# Side-chain replacements in a minibinder for nicotinamide-nucleotide adenylyltransferase

The target, nicotinamide-nucleotide adenylyltransferase: MRRALYIGRFQIFHNGHLDVLHTIAGTHDIEGIVIAVGSTQYDHEHKSPIAPWAVNPFTIAERIEMIERSLNGVLYKPWKIWQVPDFHDWDNWYDYIIKNLPEFFCLYSSSARERDFFNLKGKEVRGFPHRFNYNAGSLRLALSAGEDISDKVPPPVMAVLQRIDAAKRIRMLLARDDASINLSEEQL

The starting binder, 66 residues long: MSEFEKKVKSMLDDLLEEIDDFEQQGGNDRESARKIQEMNREMKKLMRSRGLSGEEIVELVLKLAQ

Structure prediction before any mutation:
């Protein structure tokens, strides 16, 4: 099967991500989609050693629920979510993907660094149109500020965000990150 | 918007763009993460230099993210 790889953290699966998946599914040489969800071991209770708390506010289970409920009955080509932990090392991360994920012939990515890396590994890399100017960080901040983001995410995503009181969680993580930075500056 | 707030907003926009690129990558590395931490620290240092408390910093960030 000719599979495309699409990678992200999806620390809010938004309509921009959905649009990319529609683009991939609508491409004639793609028969299936490998959706890699990264940084699976970090969330609001498990800090990455290399990232602030607020960058990883949602558990892998919460992120998978957002994506699966948004895609069920929506994409007309086969797709499956695969979990990829952080390795803080590009080669170990890539080796994990090659060993554990289904075979794929191309990568869809908006990251120049990611495209360059896969290109050096001999994989075909593809970009896509950016029809939406959303990013997950801005949406997380907007949500925590009390803005209605329901028109920017699939309805199942909003349902999960409301159920877990995501706005409160994100505000708590932002405050925790500020306290951590203050302590670090004092130690310097 | 004040010149101070314009400067903070510019720093916030750059930070959010760098976080977005970090989030789009599966192969996170220490250099990218350190850049995000440095940008966040510099933005908050500017706000603290103007006398903002931790709570005021969070509220200003949320205001400017709109």
């Amino acid at each position: 099967m000719r599979r495309a790889l699409y990678i992200g953290r999806f620390q809010i699966f938004h309509n921009g991500h959905l649009d990319v998946l529609h683009t991939i599914a609508g491409t004639h040489d793609i028969e299936g989609i490998v959706i890699a969800v990264g940084s699976t071991q970090y969330d609001h209770e498990h800090k990455s050693p290399i990232a602030p708390w607020a960058v990883n506010p949602f558990t892998i289970a919460e992120r998978i629920e957002m994506i699966e409920r948004s895609l069920n009955g929506v994409l007309y080509k086969p797709w499956k979510i695969w979990q990829v932990p952080d390795f803080h090392d590009w080669d170990n991360w890539y080796d994990y993907i090659i060993k554990n994920l289904p075979e794929f012939f191309c990568l869809y990515s908006s990251s120049a660094r990611e495209r360059d890396f896969f290109n050096l590994k001999g994989k075909e890399v593809r970009g896509f149109p950016h029809r939406f100017n959303y990013n997950a960080g801005s949406l997380r901040l907007a949500l925590s500020a009390g803005e209605d983001i329901s028109d920017k995410v699939p309805p199942p995503v909003m349902a999960v965000l409301q159920r877990i009181d995501a706005a409160k969680r994100i505000r708590m993580l932002l405050a925790r990150d500020d306290a951590s930075i203050n302590l670090s500056e004092e130690q310097l | 918007m004040s010149e101070f707030e314009k400067k903070v907003k510019s720093m916030l926009d750059d930070l959010l763009e760098e976080i977005d690129d970090f989030e789009q990558q599966g192969g996170n590395d220490r250099e990218s993460a350190r850049k995000i931490q440095e940008m966040n620290r510099e933005m908050k240092k500017l706000m603290r230099s103007r006398g903002l408390s931790g709570e005021e910093i969070v509220e200003l960030v949320l205001k400017l993210a709109q």

The binder has three helices. The first, with the loop after it, lies against the target's Arg9, Trp90, Arg113 and Arg140. The second runs from the target's Ile50 and Pro52 to its Asp178 and Ile181, and the third meets its Leu141 and Leu174.

All structures and binding outcomes here are computational estimates, and none has been measured. Each variant is built on the running best and compared with it.

## Leucine 12 to phenylalanine

Leu12, in the binder's first helix, only grazes the target's Leu141. What happens with a larger, aromatic side chain?

Prediction: Affinity is expected to fall sharply. The variant cannot be placed on the target with confidence, so contacts offer no explanation.

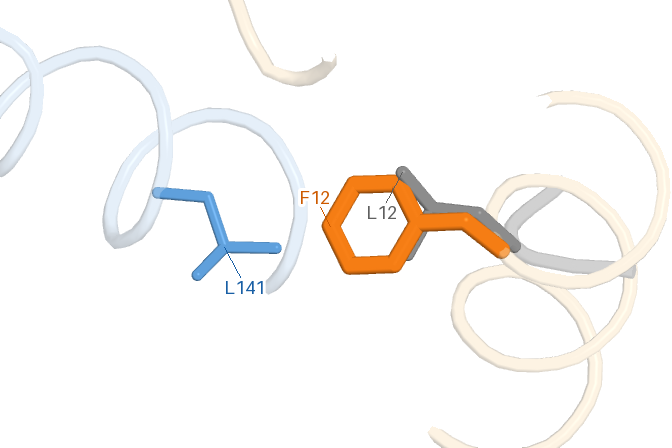
Leucine 12 to phenylalanine near the target's Leu141, with the old side chain gray, the new one orange and target residues blue. Only one of the repeated predictions is pictured each time, with dashes for its possible hydrogen bonds; the description keeps to bonds found in a majority of the models.

## Phenylalanine 22 to glutamate and glycine 26 to glutamate

The binder's Phe22 rests against the target's Arg9, and its loop residue Gly26 makes a backbone hydrogen bond to the target's Trp93. How do two acids fare here?

Prediction: The variant underperforms in silico, and its binding mode is uncertain. Losing the ring's packing or crowding the loop could be responsible.

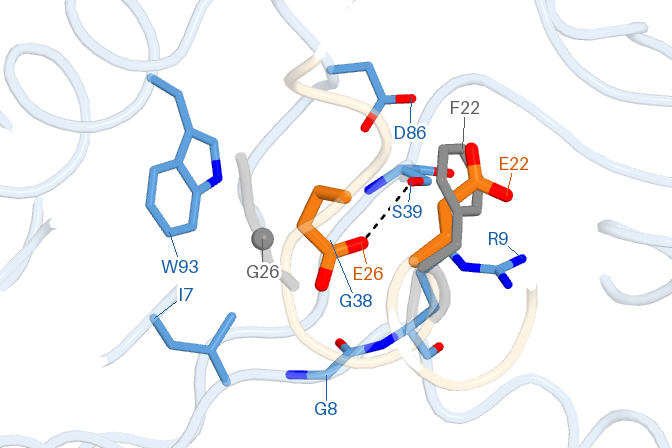
Phenylalanine 22 and glycine 26, each to glutamate, with target residues including Arg9 and Trp93.

## Aspartate 20 to tyrosine

Asp20, in the binder's first helix, lies against the target's Asn135. What does a ring do in its place?

Prediction: Predicted affinity is lower. Tyr20 still meets Asn135, but the binder's Leu16 leaves the target's Gly137 and Ser138, and its Glu18 loses a salt bridge to the target's Arg113. The added bulk may nudge the helix.

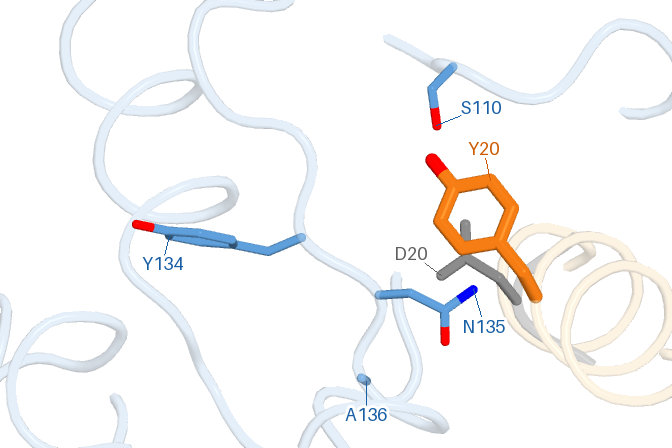
Aspartate 20 to tyrosine beside the target's Tyr134, Asn135 and Ala136.

## Leucine 16 to serine and glutamine 25 to aspartate

The binder's Leu16 covers the target's Gly137, Ser138 and Leu141, while its Gln25 leans on the target's Trp90 and Arg113. What follows from shortening both?

Prediction: The pair is expected to reduce affinity greatly, and no reliable pose emerges. Serine would give up hydrophobic packing, and aspartate would bring an acid near the target's Glu114; either could matter.

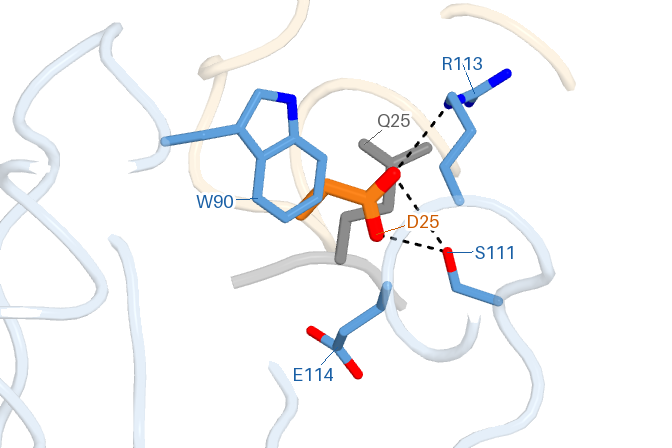
Glutamine 25 to aspartate among the target's Trp90, Ser111, Arg113 and Glu114.

## Glutamine 24 to phenylalanine

Gln24, at the end of the binder's first helix, hydrogen-bonds to the target's Ser110. How does a nonpolar ring compare?

Prediction: It underperforms in silico, with no dependable placement on the target. Phenylalanine's side chain cannot make that hydrogen bond and may be too bulky here.

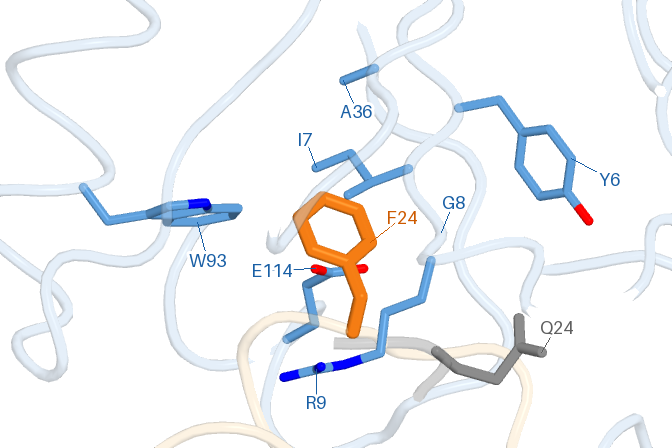
Glutamine 24 to phenylalanine, laid onto the earlier design's pose, near the target's Ile7, Arg9, Trp93 and Glu114.

## Lysine 44 to tyrosine

Lys44, in the binder's second helix, touches the target's Ile181. What comes of trading a flexible, positive chain for a phenol?

Prediction: The replacement is expected to enhance affinity greatly, and this variant becomes the running best. Tyr44 lies against the target's Asp177, Asp178 and Ile181 and hydrogen-bonds to the backbone of its Leu174. Tyrosine probably suits this helical surface because its ring buries area while its hydroxyl finds a polar partner.

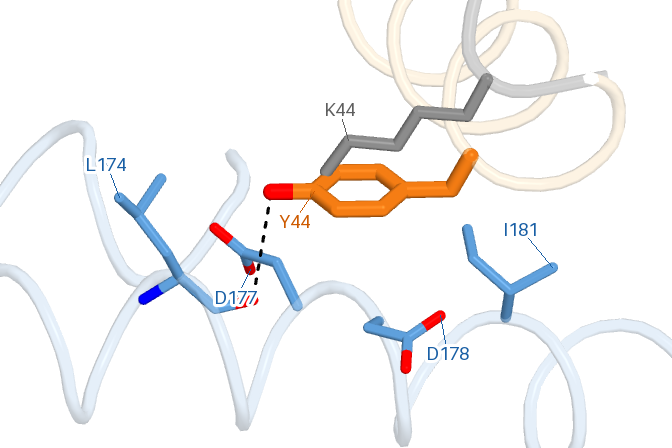
Lysine 44 to tyrosine with the target's Leu174, Asp177, Asp178 and Ile181.

## Asparagine 40 to valine

In the running best, the binder's Asn40 sits against the target's Pro52. Does a branched, nonpolar side chain change matters?

Prediction: Predicted affinity is about the same, so Asn40 stays. Val40 only brushes the target's Pro52 and Ile181, suggesting that this contact contributes little.

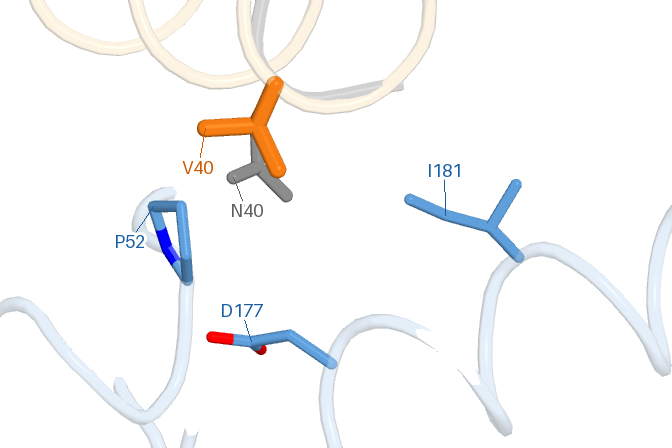
Asparagine 40 to valine near the target's Pro52, Asp177 and Ile181.

## Glutamine 25 to serine

The binder's Gln25 now contacts the target's Trp90 and Glu114 and makes a backbone hydrogen bond to its Arg9. What does a small, neutral residue do here?

Prediction: The variant performs comparably in silico and is not kept. Ser25 makes only faint contact with the target's Trp90, Ser111 and Glu114, so glutamine's length appears dispensable.

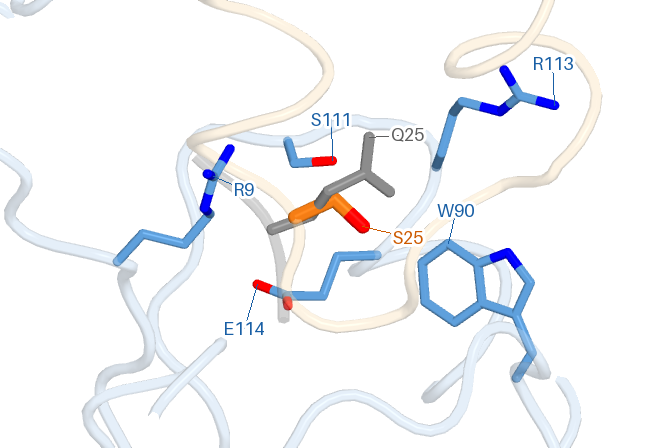
Glutamine 25 to serine with the target's Arg9, Trp90, Ser111 and Glu114.

## Leucine 12 to phenylalanine and glutamine 37 to tyrosine

The binder's Leu12 skims the target's Leu141. Its Gln37 rests on the target's Ile50 and hydrogen-bonds to the backbone there and at Pro49. How do two aromatics fare?

Prediction: Predicted affinity is much lower. Phe12 does settle against Leu141, but Tyr37 loses the hydrogen bonds that glutamine's amide offered the target's loop. That loss is a plausible cost, although Phe12 also did poorly alone on the starting design.

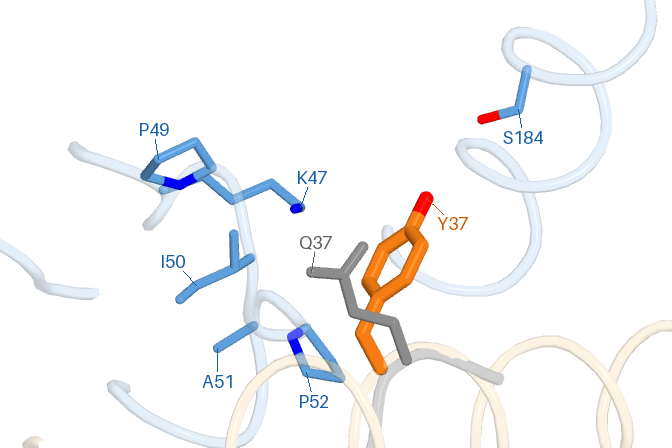
Glutamine 37 to tyrosine beside the target's Lys47, Pro49, Ile50 and Ser184.

## Tyrosine 44 to aspartate

The binder's Tyr44 spans the target's Asp177, Asp178 and Ile181 and bonds to the backbone of its Leu174. What happens with a short acid?

Prediction: The variant underperforms by a wide margin in silico. Asp44 still touches Ile181 but loses the hydrogen bond and sits close to Asp178. Charge repulsion probably compounds the loss of the ring.

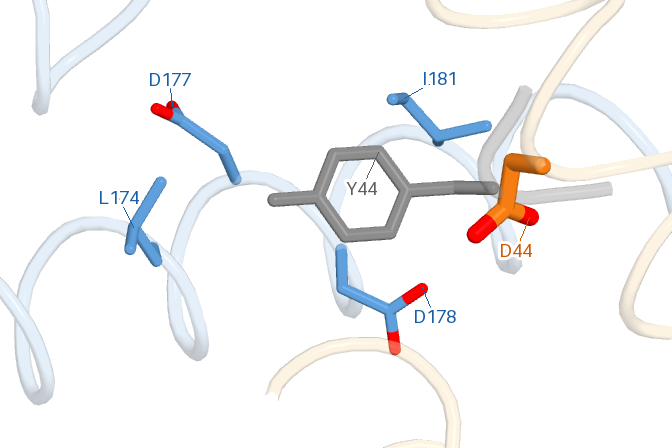
Tyrosine 44 to aspartate with the target's Leu174, Asp177, Asp178 and Ile181.

## Isoleucine 57 to glutamate and leucine 62 to methionine

In the binder's third helix, Ile57 grazes the target's Asp178, and Leu62 nestles among the target's Leu141, Ser144, Ala145, Arg171 and Leu174. What do an acid and an unbranched chain bring?

Prediction: Together they are expected to reduce affinity. Glu57 puts negative charge near Asp178, and Met62 keeps its neighbors except Leu141. Repulsion is a likely contributor, though neither replacement is tested alone.

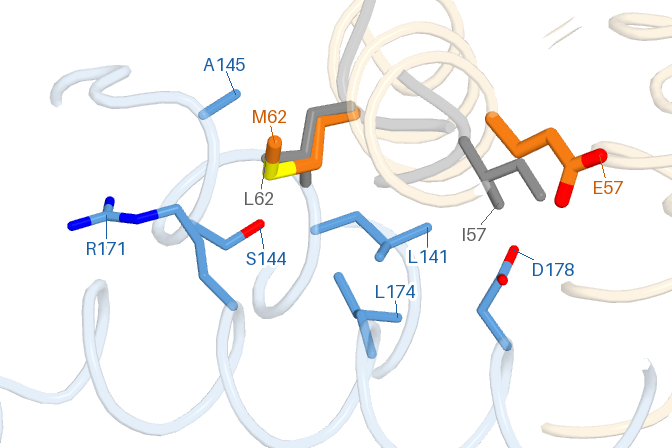
Isoleucine 57 to glutamate and leucine 62 to methionine, with target residues including Leu141, Leu174 and Asp178.

## Aspartate 21 to glutamate and glycine 26 to serine

The binder's Asp21 now just brushes the target's Ser111, and its Gly26 makes backbone hydrogen bonds to the target's Trp93 and Glu114. What does lengthening each do?

Prediction: Affinity is expected to stay level, and the pair is not adopted. Glu21 finds no lasting partner. Ser26 touches Trp93 and makes a backbone hydrogen bond to the target's Ser39, perhaps compensating for glycine's lost bonds.

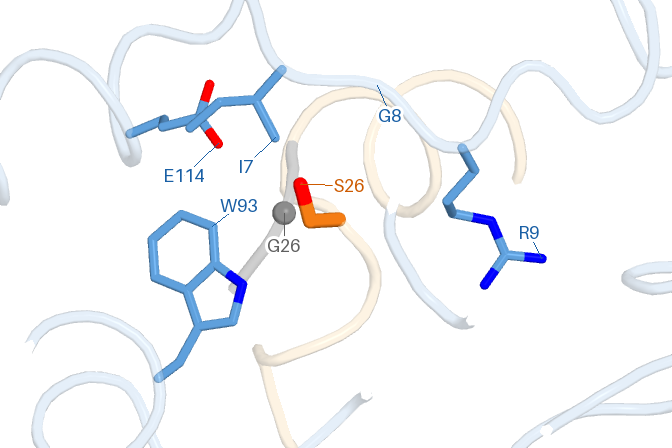
Glycine 26 to serine near the target's Arg9, Trp93 and Glu114.

## Glutamate 23 to leucine and arginine 41 to glutamate

The binder's Glu23 forms a salt bridge with the target's Arg140, and its Arg41 lies along the target's Ile181. What if one charge is removed and the other reversed?

Prediction: Predicted affinity drops steeply. Leu23 meets the target's Arg9 and Val55, Glu41 has no stable contact, and the binder shifts position. The salt bridge may anchor the first helix, but the charge reversal could also contribute.

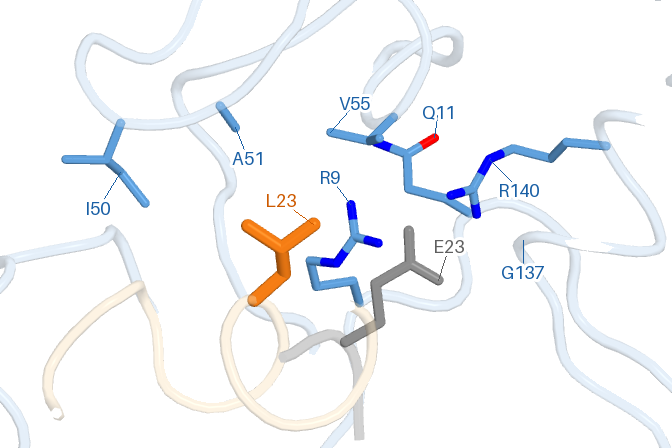
Glutamate 23 to leucine among the target's Arg9, Val55 and Arg140.

## Aspartate 21 to glutamate and glycine 54 to threonine

The binder's Asp21 lightly touches the target's Ser111, and Gly54, in its third helix, only skirts the target's Asp178. How does this pairing fare?

Prediction: It outperforms the running best in silico, and both replacements are carried forward. Thr54 contacts the target's Ala175 and hydrogen-bonds to Asp178, while Glu21 again has no steady partner. Threonine's methyl and hydroxyl suit these neighbors, which points to position 54 without proving it responsible.

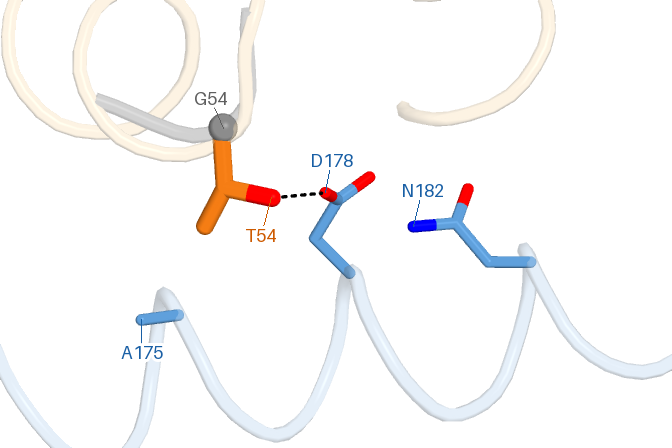
Glycine 54 to threonine with the target's Ala175, Asp178 and Asn182.

## Threonine 54 to aspartate

The binder's Thr54 rests on the target's Ala175 and bonds to its Asp178. How does an acid of similar size compare?

Prediction: Predicted affinity is lower. Asp54 loses the hydrogen bond and scarcely reaches Ala175, and the binder's Tyr44 parts from the target's Ile181. A carboxylate cannot donate a hydrogen bond as a hydroxyl does, which likely explains part of the decline.

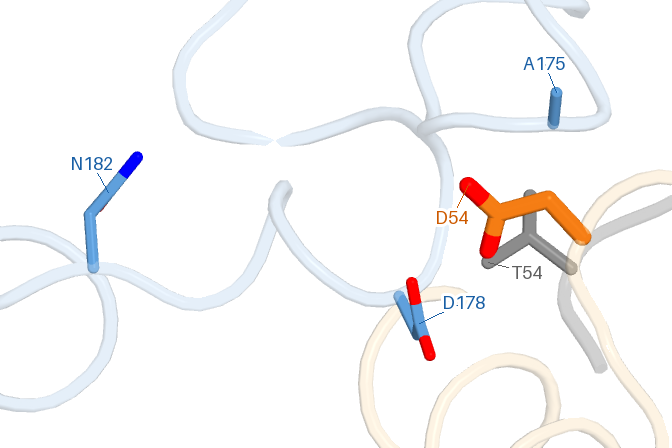
Threonine 54 to aspartate with the target's Ala175, Asp178 and Asn182.

## Glycine 27 to methionine and leucine 62 to isoleucine

The binder's loop residue Gly27 lies loosely by the target's Arg9, Trp90, Trp93 and Glu114. Its Leu62 fills the patch around the target's Leu141 and Leu174. What do these hydrophobic replacements do?

Prediction: The variant roughly ties in silico and is set aside. Met27 lies against the target's His88, Asp89, Trp90 and Trp93, while Ile62 loses Leu141 and the binder's loop rearranges its hydrogen bonds. Gains and losses may cancel.

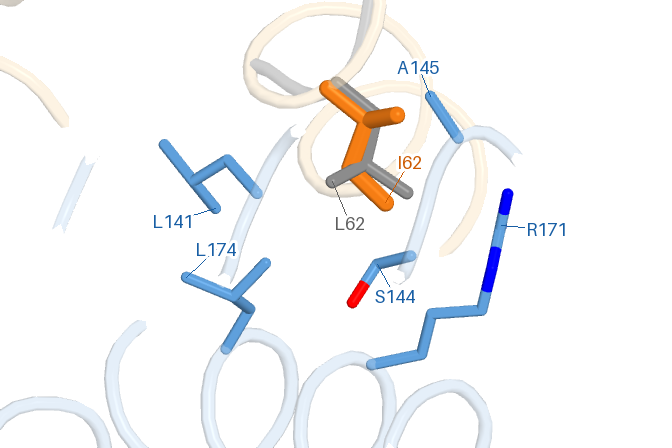
Leucine 62 to isoleucine among the target's Leu141, Ser144, Ala145, Arg171 and Leu174.

## Isoleucine 57 to threonine

The binder's Ile57 makes only glancing contact with the target's Asp178. What does a smaller, polar residue offer?

Prediction: Expected affinity hardly moves, so Ile57 remains. Thr57 sits more closely against Asp178 but forms no hydrogen bond with it, which may be why little changes.

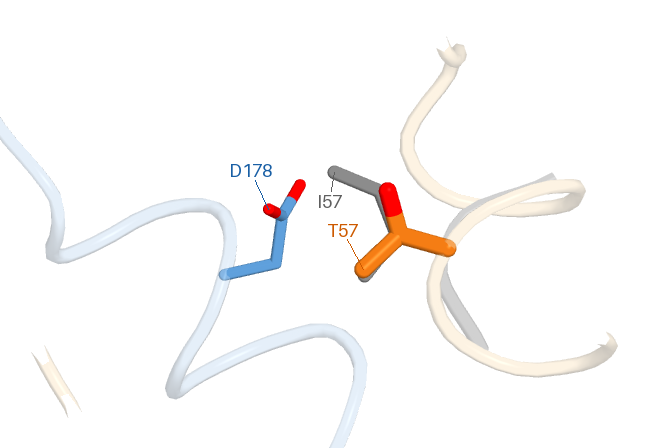
Isoleucine 57 to threonine beside the target's Asp178.

## Glutamine 25 to proline and isoleucine 57 to arginine

The binder's Gln25 touches the target's Trp90 and Glu114, with hydrogen bonds to its Arg9 and Ser111. The binder's Ile57 borders the target's Asp178. What results from a rigid loop residue and a positive charge?

Prediction: The combination is expected to reduce affinity. Arg57 gains a salt bridge with Asp178, but Pro25 makes neither of glutamine's hydrogen bonds, and the binder's Phe22 and Gly26 lose backbone bonds to Arg9. Proline, which restricts the backbone and lacks an amide hydrogen, may distort the loop, though its effect is not isolated.

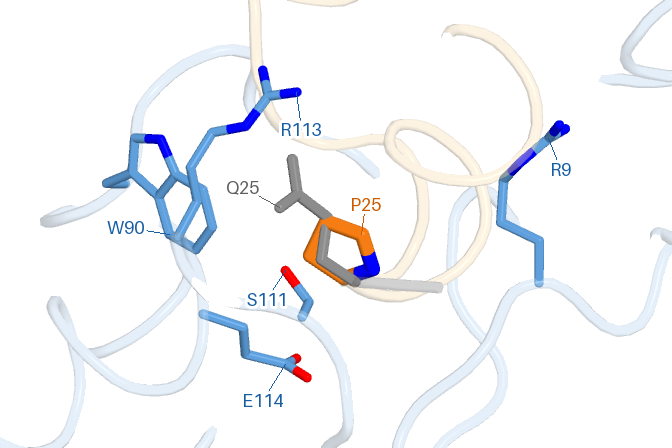
Glutamine 25 to proline with the target's Arg9, Trp90, Ser111 and Glu114.

## What this target wants from a binder

The best design overall carries aspartate 21 to glutamate, lysine 44 to tyrosine and glycine 54 to threonine. Its modelled interface is confident, and its predicted affinity is far higher than the starting design's.

Its sequence: MSEFEKKVKSMLDDLLEEIDEFEQQGGNDRESARKIQEMNREMYKLMRSRGLSTEEIVELVLKLAQ

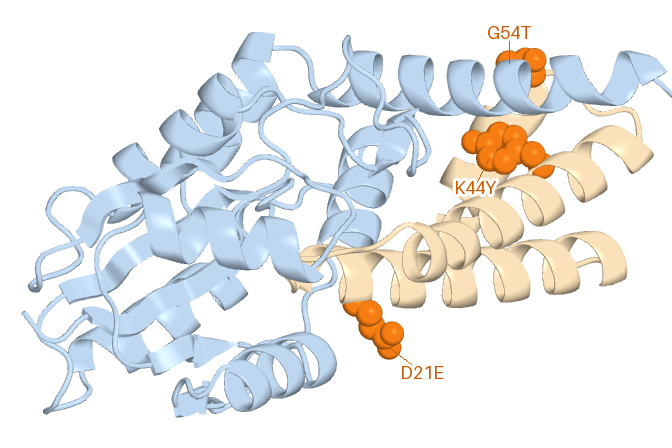
The whole final complex, with the target pale blue, the binder pale orange and side chains that differ from the start as orange spheres.

The predictions most clearly favor tyrosine at binder position 44, where the ring covers the target's helix and the hydroxyl reaches the backbone of its Leu174. They also favor a small hydrogen-bond donor at 54, facing the target's Asp178. Every variant with a new acid at 44, 54 or 57 underperforms in silico, so negative charge is best kept away from this area.

Elsewhere, the predictions favor keeping the binder's Gln24 and Asp20, and leucine over phenylalanine at 12. With less certainty, because they changed only in pairs, they favor nonpolar Leu16 and Phe22, Glu23 opposite the target's Arg140, Gln37 against the target's loop backbone, and Arg41. A hydrophobic residue at 62 covers the patch around the target's Leu174.

Binder positions 40 and 57 appear to tolerate the neutral replacements tried. The loop accepts serine at 25 or 26, but variants with an acid at either, or proline at 25, have lower predicted affinity. Overall, the predictions favor preserving that loop's hydrogen bonds while adding packing and neutral donors around the target's Asp178.